# Designing a nanobody against an archaeal anticodon-binding domain

The target is an aminoacyl-tRNA synthetase class I anticodon-binding domain-containing protein from a Candidatus Bathyarchaeota archaeon. The sequence used may be just one domain of it.

Target sequence: MKAVTLTPQEAEAVKALMDALRAAEGEDEFQSAVFDVARAAGMRPGKLFRVLYQILLGRPQGPRFGPYVVAMGKESVIRELEKTVSGR

Starting nanobody (VHH): QVQLQESGGGLVQAGGSLRLSCAASGSILEIYQADWDRQAPGKQRELVATIPDDDWGLYADSVKGRFTISRDNAKNTVYLQMNSLKPEDTAVYYCNAFISGRGEPNKNYWGQGTQVTVSS

Predicted starting complex, target first:
Amino acid sequence: MKAVTLTPQEAEAVKALMDALRAAEGEDEFQSAVFDVARAAGMRPGKLFRVLYQILLGRPQGPRFGPYVVAMGKESVIRELEKTVSGR
Amino acid sequence: QVQLQESGGGLVQAGGSLRLSCAASGSILEIYQADWDRQAPGKQRELVATIPDDDWGLYADSVKGRFTISRDNAKNTVYLQMNSLKPEDTAVYYCNAFISGRGEPNKNYWGQGTQVTVSS
């Protein structure tokens, strides 16, 4: 897996997203979480989506996020995000 | 009661162009993200293009450089400009969008589809 360097703002948004995903159920709530987190962080949602796909897929684009989380399992997605945020 | 309606499909010769439109109606607070998918006979539905709420469009490799997704938020309308069409582009094209509607949870809405047929 290729390392991804996050700005402090991006790291905080990803951490908040992990918490939001833990509380969410189903693809619509997973999708909404990205928009809600981005807005709370003062970040454009498109930028947050690109950061997430860079972490999860190694490229700045991917399938719709909500269905992706359903397909992969939210615990698996959260685990991958946590690795990047912790720098380990 | 948000609804999406596609238009602009039809028959076109290879090398030609079409512009698809997707008009969203109803009690819409915001369109968060919009996509165009397509499904050819006997194939799985595939994502063609997506536009988040910023100006950046993202595309499947098969259409990159030929198709352009755009949106007009004032009209709650999403477009797909399709240039240099190939017979392989023949499919039903579906608009879908993740929308915040008044009095409803955020969710994806889908149009009914519009047929695009590209003849050789």

Numbering runs sequentially along each chain, without an antibody scheme. The target's site spans helices (Asp28, Gln31, Ser32, Phe35, Pro45, Gly46, Lys47, Phe49, Arg50, Tyr53) and loops (Arg44 and the stretch from Arg59 to Arg64).

All structures and effects on binding are computed estimates, untested by experiment. Each candidate was built on, and compared with, the best design so far, called the working design. The starting nanobody had no reliably modelled position on the target.

## 1. Y32E

Y32E, in the binder's CDR1, scored below the starting design. It exchanged an aromatic ring for a negative charge, but neither version settled into a trustworthy pose, so contacts could not explain the difference. Tyr32 stayed.

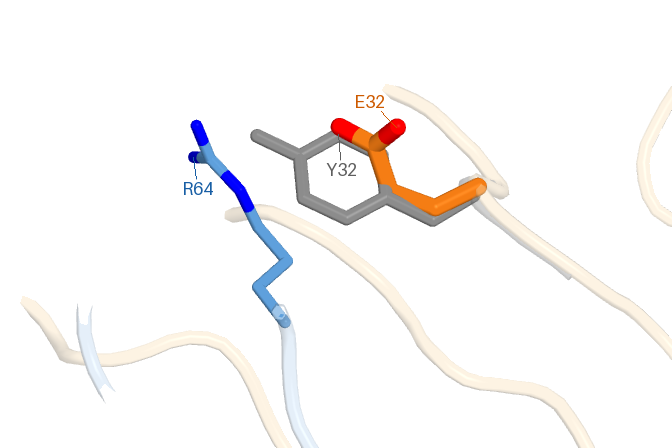
Y32E near target Arg64, with the old binder laid onto the new pose, the old side chain gray, the new one orange and target residues blue. Dashes in these pictures mark polar contacts in a single prediction; the text counts only contacts that most of the models share.

## 2. P52I

Computed binding went up with P52I in CDR2. Where the proline version had no dependable pose, binder Ile52 now rested against target Phe35, Pro45, Gly46 and Phe49. A branched hydrocarbon suits this largely nonpolar patch and may have anchored the nanobody, although removing proline also frees the backbone. This candidate became the working design.

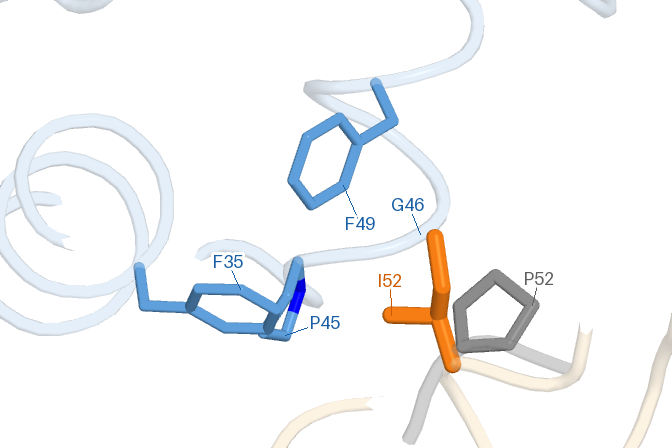
P52I with target Phe35, Pro45, Gly46 and Phe49.

## 3. I52D

I52D gave a predicted loss. Of the isoleucine's partners, binder Asp52 retained only target Gly46, and it formed a salt bridge with Arg50. The pose shifted: binder Asp54 paired with target Arg44 and Arg50, while binder Gln33 gave up its hydrogen bond to target Gln31 and met Phe35. The new charge pairs apparently could not replace the nonpolar fit, and Ile52 was kept.

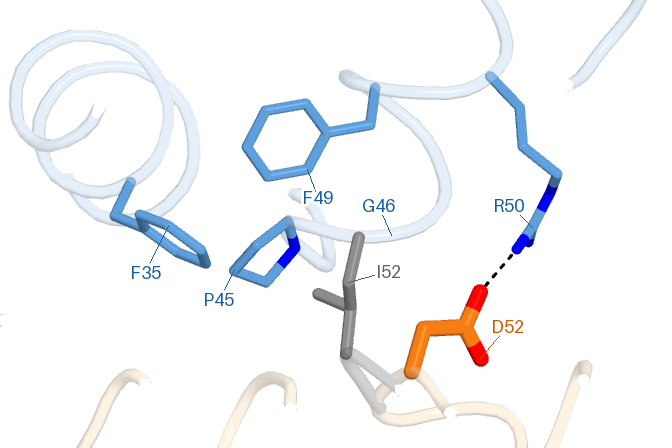
I52D with target Phe35, Pro45, Gly46, Phe49 and Arg50.

## 4. D55L

The CDR2 substitution D55L scored below the working design. Binder Asp55 had made a salt bridge with target Arg44, whereas leucine merely lay against that residue. Leucine can offer neither a countercharge nor a side-chain hydrogen bond, which probably explains the decline. Asp55 remained.

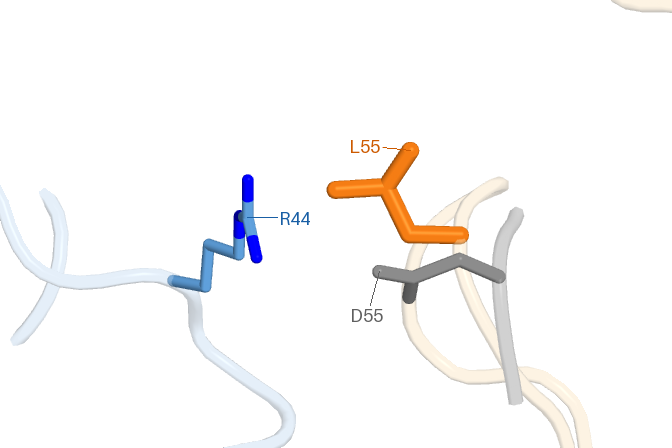
D55L beside target Arg44.

## 5. Y32L

Y32L brought a large predicted gain. Binder Tyr32 had contacted target Phe35 and hydrogen-bonded to Arg39, and leucine kept only the Phe35 contact. Losing a hydrogen bond does not itself explain an improvement. Perhaps a smaller, nonpolar side chain sat more comfortably against the ring, an idea compatible with the earlier loss for charged glutamate. Leu32 was carried forward.

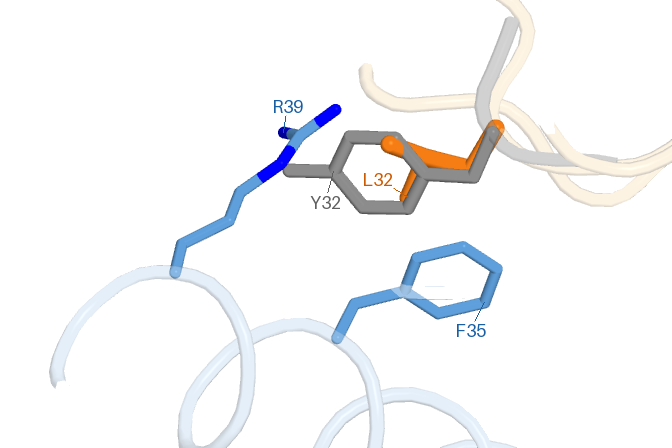
Y32L with target Phe35 and Arg39.

## 6. F98I

With F98I in CDR3, computed binding went down sharply. Binder Phe98 had spread across target Asp28, Gln31, Ser32 and Phe35, but isoleucine reached only Gln31. Both side chains are hydrophobic, so the missing ingredient was probably the broad, flat shape of the ring. Phe98 was retained.

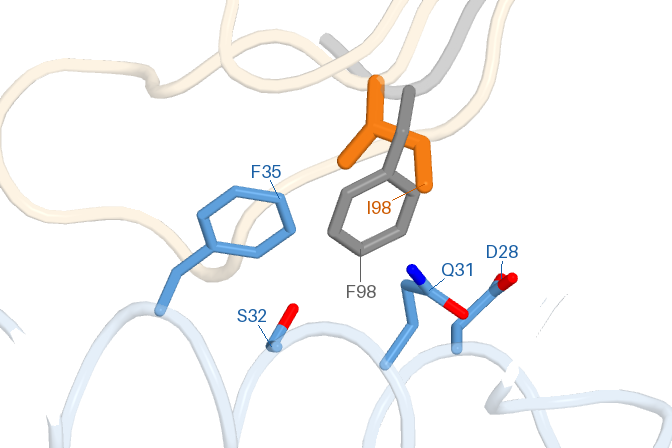
F98I with target Asp28, Gln31, Ser32 and Phe35.

## 7. F98W

F98W also scored below the working design, though less severely. Tryptophan covered the same target residues as phenylalanine. Nearby, binder Gln33 gained contact with target Phe35 and binder Asn106 hydrogen-bonded to target Asp36, but binder Ile52 lost touch with Phe35. The larger ring may have preserved its own contacts at a neighbor's expense. Phe98 stayed in place.

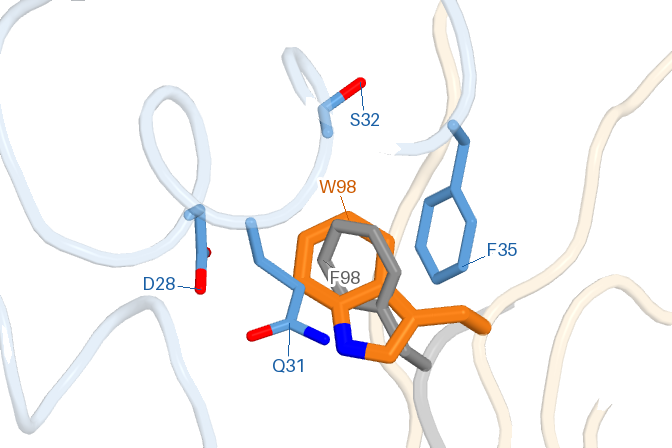
F98W against target Asp28, Gln31, Ser32 and Phe35.

## 8. I52M

A large predicted loss followed I52M. Methionine still met target Phe49 but lost the isoleucine's contacts with Phe35, Pro45 and Gly46. The salt bridge from binder Asp55 to target Arg44 also disappeared. Hydrophobicity alone seemed insufficient here: a flexible, unbranched chain probably filled the patch less well than compact Ile52, which was kept.

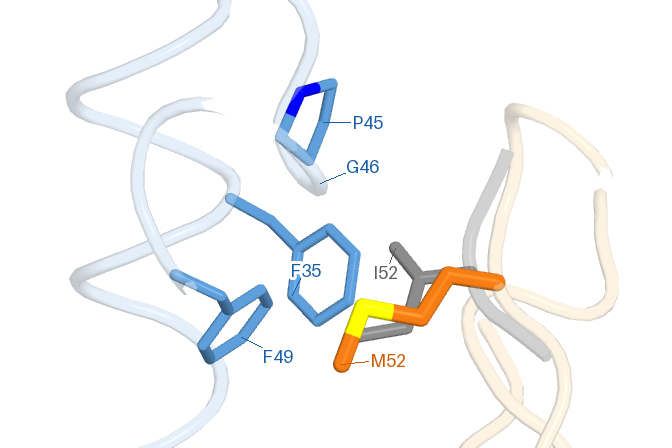
I52M with target Phe35, Pro45, Gly46 and Phe49.

## 9. L58Q+N108S

L58Q+N108S, in CDR2 and CDR3 respectively, scored above the working design. Binder Gln58 kept the leucine's contact with target Gln61 and added a hydrogen bond to the backbone of Gly62. Binder Asn108 had only grazed target Asp28, whereas Ser108 hydrogen-bonded to it through its own backbone.

An amide suits an exposed loop backbone, and a smaller side chain may have let CDR3 approach more closely. Neither substitution was tested alone, so the credit could not be divided. Both entered the working design.

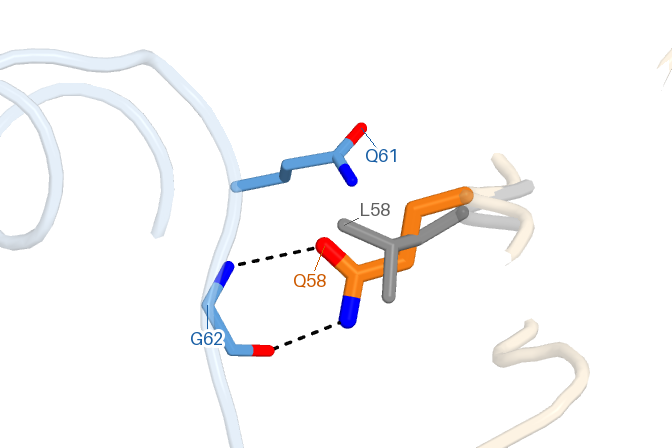
L58Q with target Gln61 and Gly62.

## 10. Q33G

Computed binding fell steeply with Q33G in CDR1. Binder Gln33 had hydrogen-bonded to target Gln31, while glycine made only a marginal contact with Phe35. Binder Trp56 gained contact with target Tyr53, evidently without compensating. Removing the side chain cost a polar link and may also have loosened the loop. Gln33 was retained.

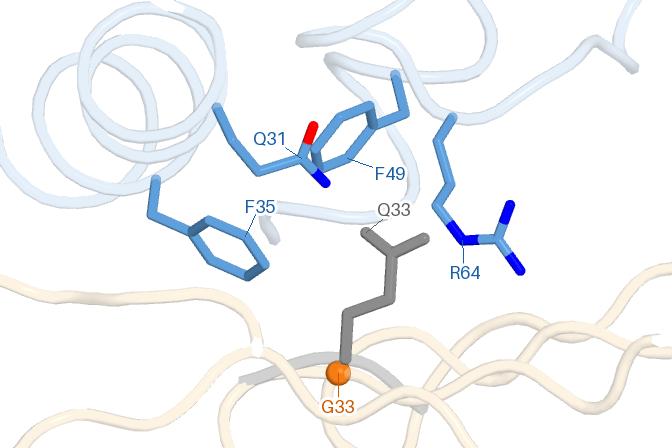
Q33G with target Gln31, Phe35, Phe49 and Arg64.

## 11. Q33E

Q33E scored far below the working design. Glutamate preserved the hydrogen bond to target Gln31 and added packing and a salt bridge with Arg64, which also gained a hydrogen bond from binder Ser108. However, Arg64 lost its salt bridge with binder Asp37 and its packing with binder Asp35 and Trp110.

The added charge seems to have drawn the arginine away from its existing partners. Taken with the glycine result, this suggested a need for a neutral hydrogen-bonding side chain, and Gln33 stayed.

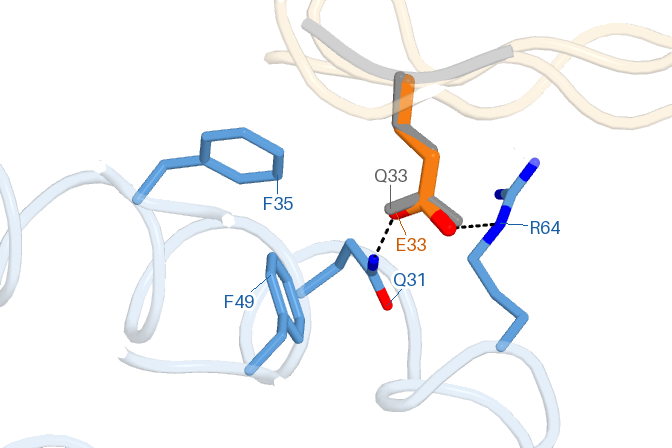
Q33E with target Gln31, Phe35, Phe49 and Arg64.

## 12. E30D

E30D in CDR1 left computed binding essentially unchanged. Binder Glu30 had formed a salt bridge with target Arg39, and the shorter aspartate made no persistent target contact. Elsewhere, binder Trp56 gained contact with target Gly46. The bridge may have contributed little, as is common for solvent-exposed charge pairs, or its loss may have been offset. The working design kept Glu30.

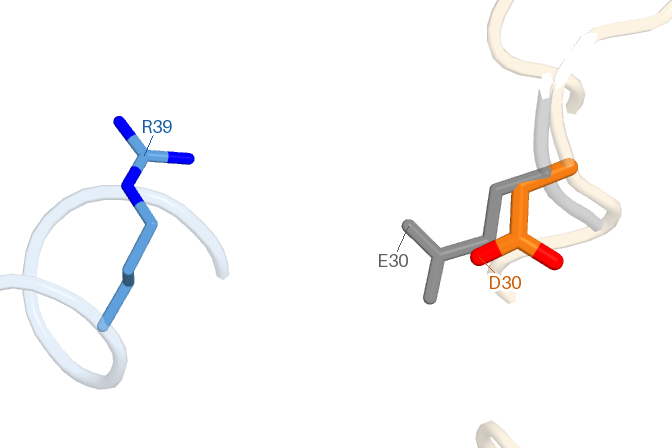
E30D near target Arg39.

## 13. S108D

S108D produced a large predicted loss. The backbone hydrogen bond from binder Ser108 to target Asp28 gave way to a salt bridge between binder Asp108 and target Arg50, and the pose moved. Binder Asp35 lost its packing with target Arg64, binder Asp37 its salt bridge to that arginine, and binder Asp53 its hydrogen bond to the target's Gly46 backbone. A carboxylate beside acidic Asp28 may have destabilized the original arrangement. Ser108 remained.

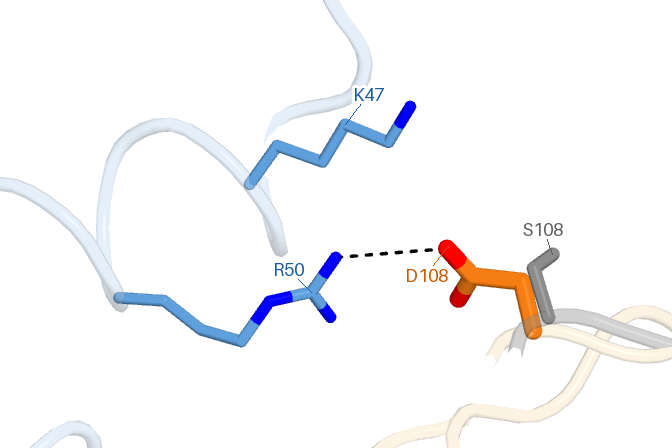
S108D with target Lys47 and Arg50, the old binder laid onto the new pose.

## 14. F98L+S108D

The pair F98L+S108D scored far below the working design. Previously, binder Phe98 had covered target Asp28, Gln31, Ser32 and Phe35, and binder Ser108 had bonded to Asp28. Now no reliable pose emerged, so new contacts could not be read. S108D had already caused a large predicted loss alone, leaving the leucine's share unknown. Neither substitution was kept.

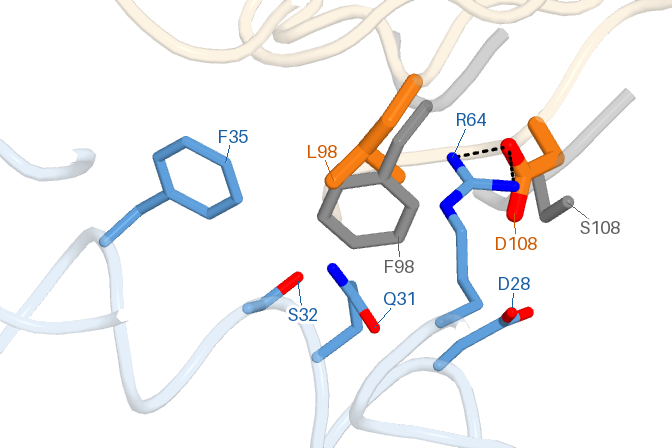
F98L+S108D with target Asp28, Gln31, Ser32, Phe35 and Arg64.

## 15. D35L

Computed binding went down markedly with D35L in CDR1. Binder Asp35 had both nestled against target Arg64 and formed a salt bridge with it, and leucine kept only the packing. Binder Asp37 lost its own bridge to Arg64, and binder Ser108 its backbone hydrogen bond to target Asp28. Asp35 probably held the arginine in position for a wider network, and it was retained.

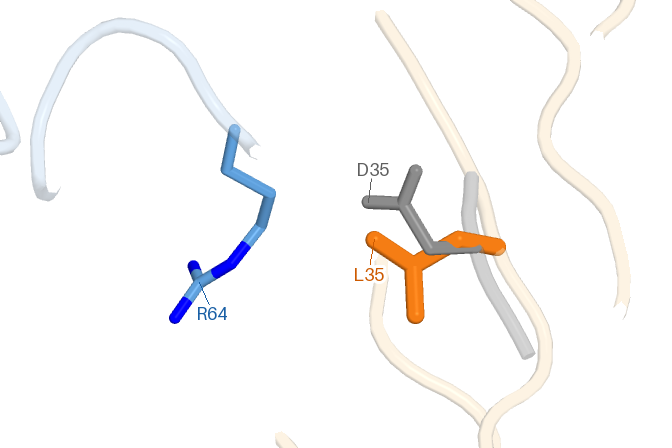
D35L beside target Arg64.

## 16. D53P

The CDR2 substitution D53P gave a predicted gain. Binder Asp53 had touched target Arg44 and hydrogen-bonded to the Gly46 backbone, whereas proline made no lasting target contact. Binder Asp55 took over both roles, giving up its salt bridge with Arg44, and binder Trp56 came against target Gly46. Proline restricts the backbone, so it may have helped by shaping the loop for its neighbors. Pro53 joined the working design.

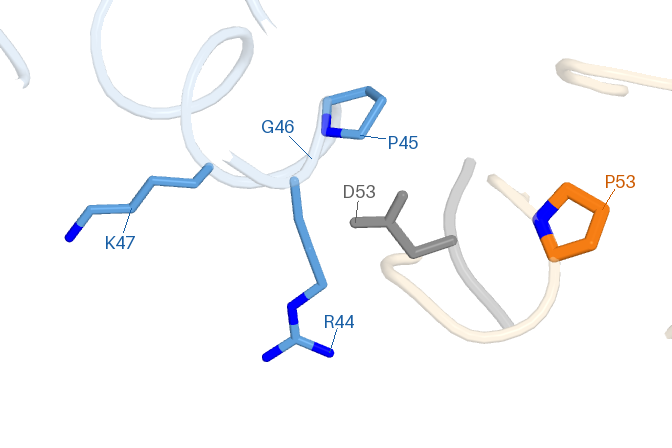
D53P with target Arg44, Pro45, Gly46 and Lys47.

## 17. S108T

S108T scored far below the working design. Threonine kept the serine's backbone hydrogen bond to target Asp28 and added hydrogen bonds to Asp28 and Arg64. Binder Asn96 also bonded to Arg64. Yet that arginine lost its packing with binder Asp35 and its salt bridge with binder Asp37, and binder Leu47 parted from target Pro63. The extra methyl group may have been enough to reorganize this corner unfavorably. Ser108 stayed.

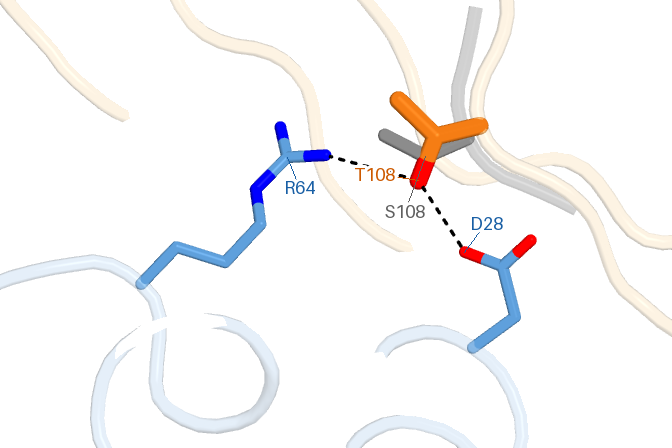
S108T with target Asp28 and Arg64.

## The final design

The best design overall was candidate 16, carrying Y32L+P52I+D53P+L58Q+N108S. It scored far above the starting nanobody and had a confidently modelled interface.

Final sequence: QVQLQESGGGLVQAGGSLRLSCAASGSILEILQADWDRQAPGKQRELVATIIPDDWGQYADSVKGRFTISRDNAKNTVYLQMNSLKPEDTAVYYCNAFISGRGEPNKSYWGQGTQVTVSS

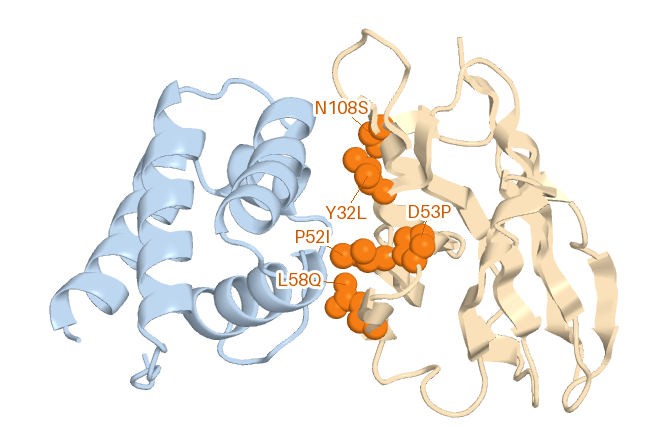
The final complex, with the target pale blue, the binder pale orange and side chains that differ from the start as orange spheres.

## What the predictions favor at this target

Around target Phe35, the predictions favored closely fitted nonpolar side chains: binder Leu32, Ile52 (also reaching target Pro45 and Phe49) and Phe98 (also covering target Asp28, Gln31 and Ser32). Shape appeared to matter, since other hydrophobic residues at 52 and 98 scored lower.

Target Arg64 was best served by binder Asp35 and framework Asp37, with binder Asn96 and Trp110 lying against it. Nearby, the predictions preferred neutral binder Gln33 bonding to target Gln31, and small binder Ser108 bonding through its backbone to target Asp28.

In CDR2, they favored polar Asp55 at target Arg44 and Gly46, with Pro53 apparently shaping the loop. Binder Gln58 offered an amide to target Gly62, though its separate benefit was not established. Binder Trp56 against target Arg50 and Tyr53, and the salt bridge from binder Asp61 to target Arg59, extended the modelled interface but were never varied.

The predictions argued against adding acids at binder positions 32, 33, 52 and 108, replacing the acids at 35 and 55 with leucine, and stripping the side chain from 33. Above all, they disfavored gaining a salt bridge or hydrogen bond at the cost of the nonpolar fit or the network around target Arg64.